# Designing a minibinder for a MIP18 family-like protein

The target is a MIP18 family-like domain-containing protein from Desulfurococcales.

Target sequence: MTNQDAASKVVERVEKALRRVIVPGFDIDVVSAGIVRLVRVSRDRRRVAIVLDYTGSDPSCFACRFLNWLLWGKLLQRIEEEMRREGFEAVEFFDYRTGLRLGQGEG

Starting binder: GTYTVKALVIIRPDGKGEYIAPVIYDDPNRNEFDIVIAKSAEEALEIVKEILGDPTLIKEFKDGNDTIYIFEFEVEEEEQ

A model of the two together, with the target as the first chain:
């Protein structure tokens, strides 16, 4: 059982870390852009899964429509770097609409 | 078969235009929690309901700026 207070501290760290990641070609962070929709954190807080609107199907994520696969690769790498800086040991990425696992970042 | 799980959901405005909603599960077989991020409380709740798979609302209450939900939903047992 993870107690509510401990989860709240992890939530704060995740949000702040994600807000440090700026979308390539835009002056907005991945949270404000609507790119990151869901984060799943393991109970031991060593693993994290980031669920993104990778396919750009959500009209409210206009930045998603301008990202190509090269820029997505850079974005995923930056997200992974920030998550590892916060102490996560394993980072995985998934597309929100399809649930498919996205390419793994270079370690 | 299936079994029933309760989820505690806290939909919190972050003061920067987003809503951050941790989803904490009361499930001895689950070793994770989720964080939903949305542009509105309504969108956050929609995402939560998609994750939980048509859950039953057990309790809803306010705590300051947070709206707290307790949902109940069914989970399929792992294989075998």
């Amino acid at each position: 059982m993870t107690n509510q207070d401990a989860a709240s501290k992890v939530v704060e760290r995740v949000e702040k870390a994600l807000r440090r990641v700026i979308v390539p070609g835009f002056d907005i962070d991945v949270v404000s852009a609507g790119i990151v929709r869901l984060v799943r954190v393991s109970r031991d807080r060593r693993r994290v899964a980031i669920v993104l609107d990778y396919t750009g199907s959500d009209p409210s994520c206009f930045a998603c429509r301008f990202l190509n696969w090269l820029l997505w690769g850079k974005l995923l790498q930056r997200i992974e770097e920030e998550m590892r800086r916060e102490g996560f040991e394993a980072v995985e990425f998934f597309d929100y609409r399809t649930g498919l696992r996205l390419g793994q970042g270079e370690g | 078969g299936t079994y029933t799980v309760k989820a505690l959901v806290i939909i919190r405005p972050d003061g920067k235009g987003e809503y951050i909603a941790p989803v904490i599960y009361d499930d001895p077989n689950r070793n994770e929690f989720d964080i939903v991020i949305a542009k509105s409380a309504e969108e956050a709740l929609e995402i939560v309901k998609e994750i939980l798979g048509d859950p039953t609302l057990i309790k809803e209450f306010k705590d300051g700026n947070d709206t707290i939900y307790i949902f109940e939903f069914e989970v399929e047992e792992e294989e075998q």

Every structure and binding outcome here comes from computation, not measurement.

## Variant 1

Q: Binder I10 rests against target Q4, while binder E18 pairs with target R19 and touches V31. What do I10T and E18K do?

A: Predicted affinity is much higher, and both replacements carry forward. T10 has no steady contact, K18 lies against target S32, and binder K39 gains a salt bridge to target D58. That pairing may offset the lost one, though neither replacement can be credited alone.

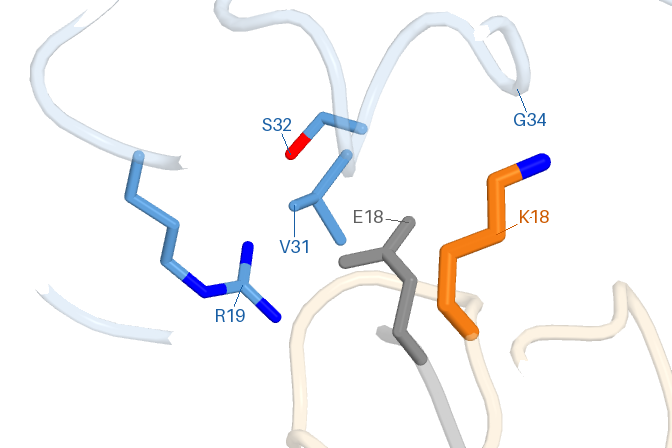
E18K near target R19, V31, S32 and G34, with the old side chain gray, the new one orange and target residues blue. Throughout, dashed lines are the polar contacts of just the one model drawn; only those that persist from model to model count as bonds in the text.

## Variant 2

Q: Binder P22 sits against V11 on a target helix. How does P22S fare?

A: Computed binding goes down. Serine only grazes V11, and binder contacts gained with target Q4 and V31 do not compensate. Proline's nonpolar ring probably covers the valine better.

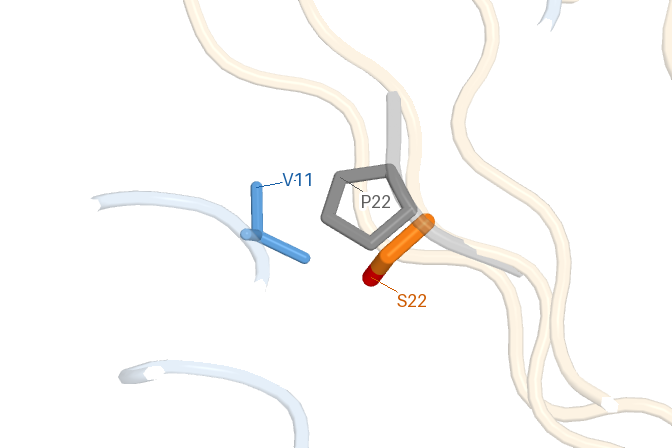
P22S beside target V11.

## Variant 3

Q: Binder R12 forms a salt bridge with target E15, which binder I20 also touches. What follows from R12K and I20N?

A: Predicted affinity is far lower. The binder docks differently, with K12 pairing with target E92 near the like-charged R101, and N20 lacking a steady partner. Altering both contacts with E15 may undermine the original pose.

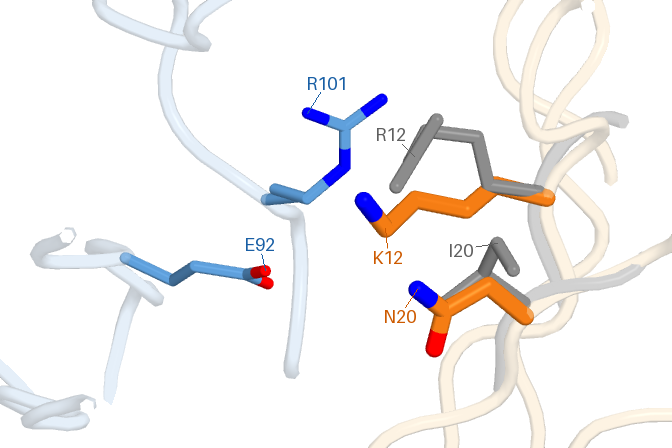
R12K and I20N with target E92 and R101, the old binder laid onto the new pose.

## Variant 4

Q: Binder L8 touches target Q4. Binder F33 nestles against target A7, V10 and V41 and shares a backbone hydrogen bond with V41, while binder K62 has no steady contact. What about L8Y, F33Q and K62R?

A: Computed binding goes up, making this the best design so far. Y8 only brushes Q4, R62 stays clear, and Q33 keeps the A7 contact and backbone bond. Binder I37 now reaches target V31. The cause is unclear, but position 33 apparently need not be aromatic.

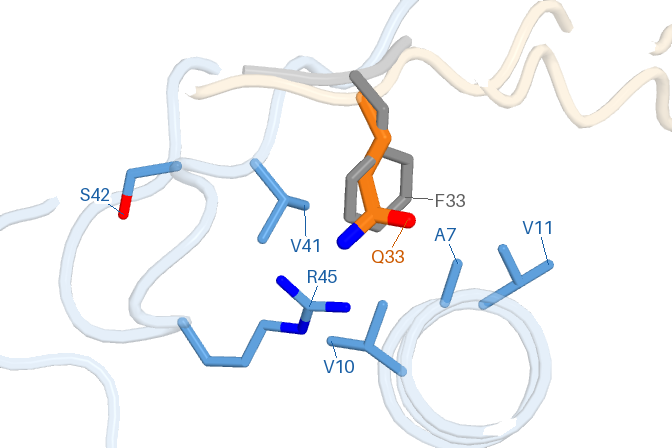
F33Q among target A7, V10, V11, V41, S42 and R45.

## Variant 5

Q: Binder R12 pairs with target E15, binder N31 lies against target R43 with a backbone bond, and binder V36 skims target R37 and L38. What do R12Q, N31E and V36L bring?

A: Predicted affinity is much lower. Q12 loses the salt bridge, and E31 keeps only the backbone bond. L36 meets target L38, but binder I51 leaves it. The lost charge pair is one plausible cause.

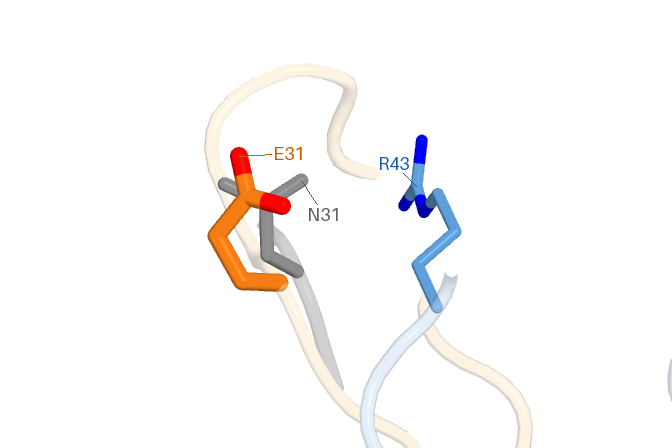
N31E beside target R43.

## Variant 6

Q: Binder I20 lightly touches target E15, R19 and V31, binder Y25 has no steady contact, and binder Q33 meets target A7 and V41. How do I20N, Y25I and Q33E fare?

A: Computed binding drops sharply. N20 touches target V11 and hydrogen-bonds to E15, I25 grazes R43, and E33 pairs with R45. However, binder R12 loses target E15 and binder I35 loses target V14, which may outweigh the new polar contacts.

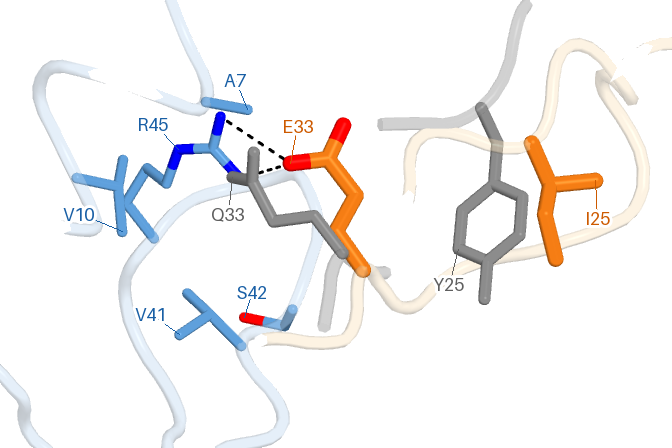
Q33E and Y25I near target A7, V10, V41, S42 and R45.

## Variant 7

Q: Binder K18 lies against target S32. What does K18H do?

A: Predicted affinity is far lower. Histidine still touches S32, but binder R12, N31 and I37 lose contacts with target E15, R43 and V31, respectively. The shorter, mostly neutral ring may shift how the binder sits.

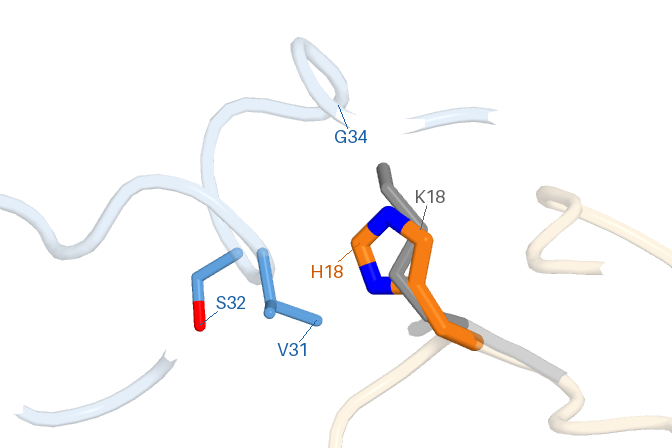
K18H near target V31, S32 and G34.

## Variant 8

Q: Binder K18 touches target S32, and binder P22 touches target V11. Binder I35 meets target V11, V14 and V39, bonding to the V39 backbone. What comes of K18T, P22F and I35V?

A: Computed binding goes down steeply. The complex cannot be modelled reliably, so contacts offer no explanation. Changing both side chains over V11 may spoil the fit.

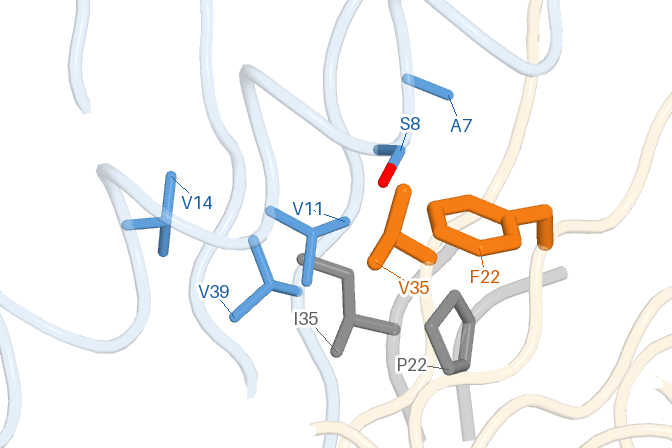
I35V and P22F near target A7, S8, V11, V14 and V39.

## Variant 9

Q: Binder D34 touches target L38 and pairs with R40. Binder I37 contacts target V31, V36 and R37, with backbone bonding to R37. What happens with D34E and I37V?

A: Predicted affinity is much lower. E34 keeps its contacts, but V37 no longer reaches target V31 or V36, and binder I51 leaves target L38. Reduced nonpolar packing is a likely contributor.

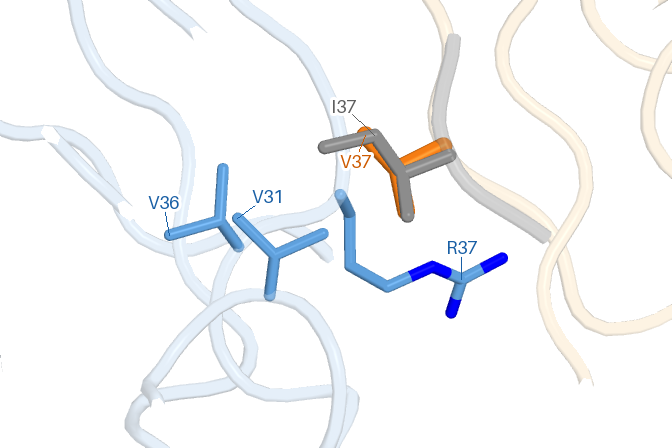
I37V beside target V31, V36 and R37.

## Variant 10

Q: Binder I20 skims target E15, R19 and V31, while binder E32 pairs with target R40. What is the effect of I20T and E32D?

A: Computed binding falls a long way. D32 keeps the salt bridge, T20 rests on target E15, and binder K16 gains contacts with target D29 and S32. These contacts do not explain the decline.

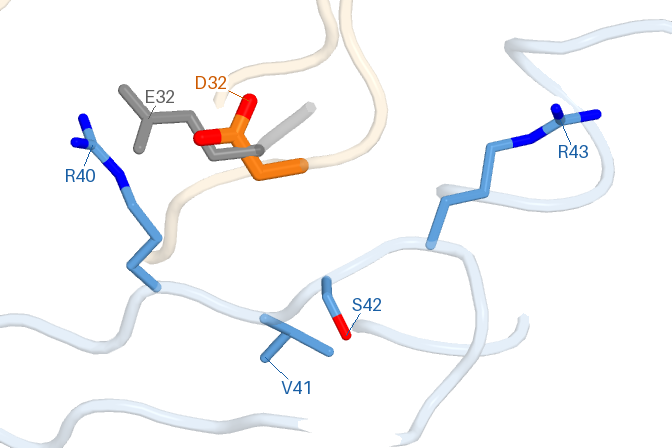
E32D near target R40, V41, S42 and R43.

## Variant 11

Q: With binder I20 lightly touching target E15, R19 and V31, and binder P28 grazing target R43, what do I20V and P28R do?

A: Predicted affinity is far lower. V20 rests on E15, R28 finds no steady partner, and binder R12 approaches the like-charged target R19. Repulsion or the loss of proline's loop rigidity could contribute.

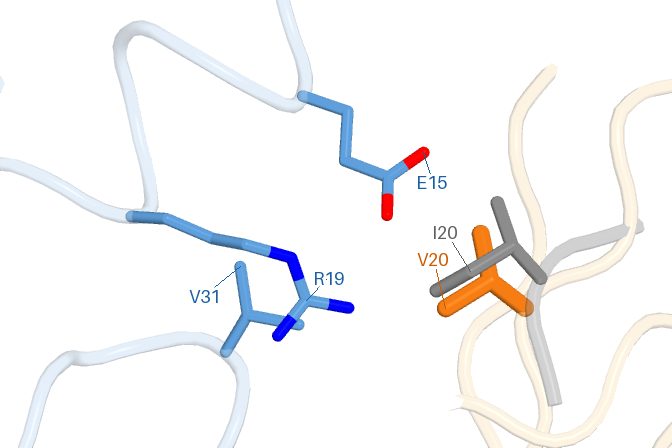
I20V near target E15, R19 and V31.

## Variant 12

Q: Binder F61, on the fourth strand, has no steady target contact. What does F61E do?

A: Computed binding goes up greatly, and this becomes the best design so far. E61 has no steady contact either, but binder E32 now touches target A7, pairs with R45 and bonds to the V41 backbone. Binder I24 and Q33 stop packing against A7. The effect seems indirect, perhaps a shift in how the strands meet.

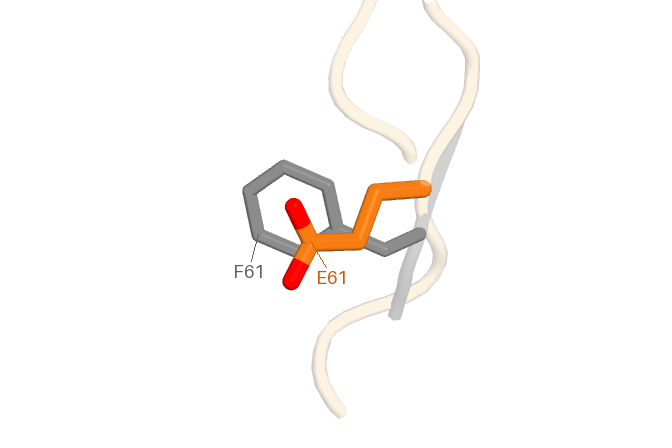
F61E, with no target residue close enough to draw.

## Variant 13

Q: Binder I35 covers target V11 and V14, and binder V36 brushes target R37 and L38. How do I35A and V36M fare?

A: Predicted affinity is much lower. M36 reaches L38, but A35 loses V14. Binder P22 also leaves target V11, and binder E32 loses its bond to target V41. Alanine is probably too small for this nonpolar patch.

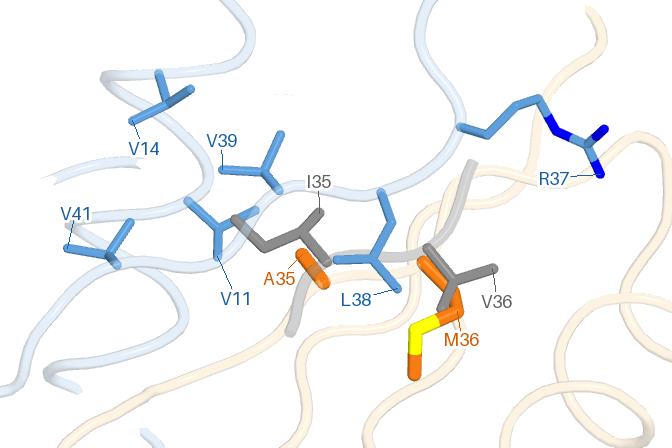
I35A and V36M near target V11, V14, R37, L38, V39 and V41.

## Variant 14

Q: What if binder I35, over target V11 and V14, is replaced alone, as I35M?

A: Computed binding goes down. Methionine touches target V11, E15 and V39 but misses V14, and binder E32 loses contacts with target A7, V41 and R45. Isoleucine's branched shape seems to matter as well as its hydrophobicity.

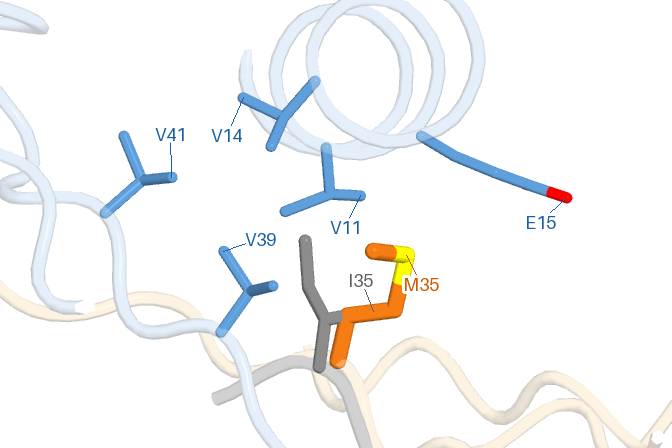
I35M among target V11, V14, E15, V39 and V41.

## Variant 15

Q: Binder E32 engages target A7, V41 and R45, binder I37 meets target V31, V36 and R37, and binder I47 grazes target R37 and Y96. What follows from E32K, I37V and I47L?

A: Predicted affinity is far lower. L47 settles against target Y96, but V37 loses target V36, and K32 gives up its contacts and sits near the like-charged target R40. Charge reversal beside these arginines is a likely, though unisolated, cause.

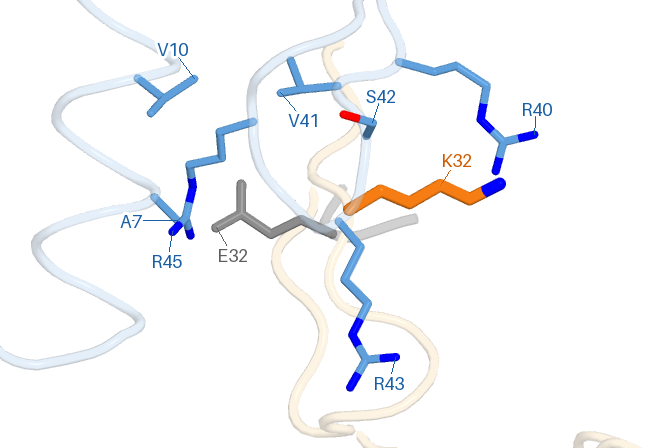
E32K near target A7, V10, R40, V41, S42, R43 and R45.

## Variant 16

Q: Binder I20 lightly touches target E15, R19 and V31. What does I20T do by itself?

A: Computed binding drops sharply. T20 rests on E15, while binder P22 loses target V11 and binder E32 loses target A7 and V41. Variants with asparagine or valine here also fell, so isoleucine's nonpolar bulk may help position its neighbors.

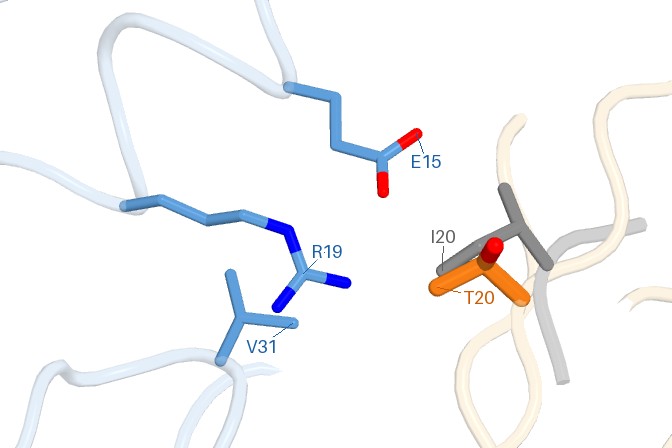
I20T near target E15, R19 and V31.

## Variant 17

Q: Binder K18 rests against target S32. How does K18A fare?

A: Predicted affinity is lower, though the drop is milder than with histidine earlier. Alanine touches target V31 instead, and binder E32 loses contacts with target A7, V41 and R45. Lysine's length or charge may help hold the pose.

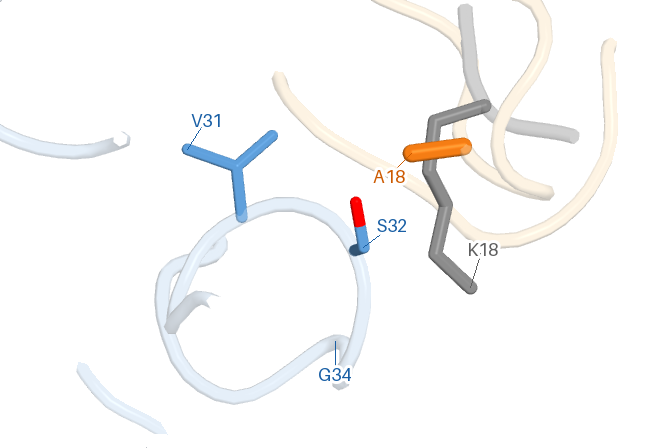
K18A near target V31, S32 and G34.

## What this target wants

The overall best is variant 12, carrying L8Y, I10T, E18K, F33Q, F61E and K62R. Its interface is confidently modelled, and its predicted affinity is far higher than the starting binder's.

Final binder: GTYTVKAYVTIRPDGKGKYIAPVIYDDPNRNEQDIVIAKSAEEALEIVKEILGDPTLIKEERDGNDTIYIFEFEVEEEEQ

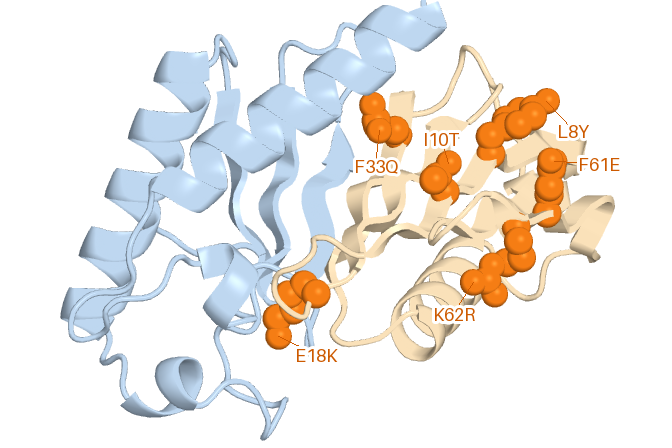
The final complex, with the target pale blue, the binder pale orange and side chains that differ from the start as orange spheres.

The predictions favor a binder strand, positions 32 to 37, whose backbone pairs with target R37, V39 and V41. Nonpolar side chains support it: binder I35 covers target V11 and V14, I37 meets target V31 and V36, P22 meets target V11, and I51 meets target L38.

Around this core, they favor complementary charges. Acidic binder residues D14, E32, D34 and E43 face target R19, R45, R40 and R37, respectively, while binder R12 and K39 pair with target E15 and D58. Single replacements also support binder I20, K18 and E61, despite their light or absent contacts.

The predictions disfavor smaller or polar residues at binder position 20, serine at 22, methionine at 35, and histidine or alanine at 18. Shrinking binder I35 or I37, removing R12 and making position 32 positive also look risky, though these were tried only alongside other replacements.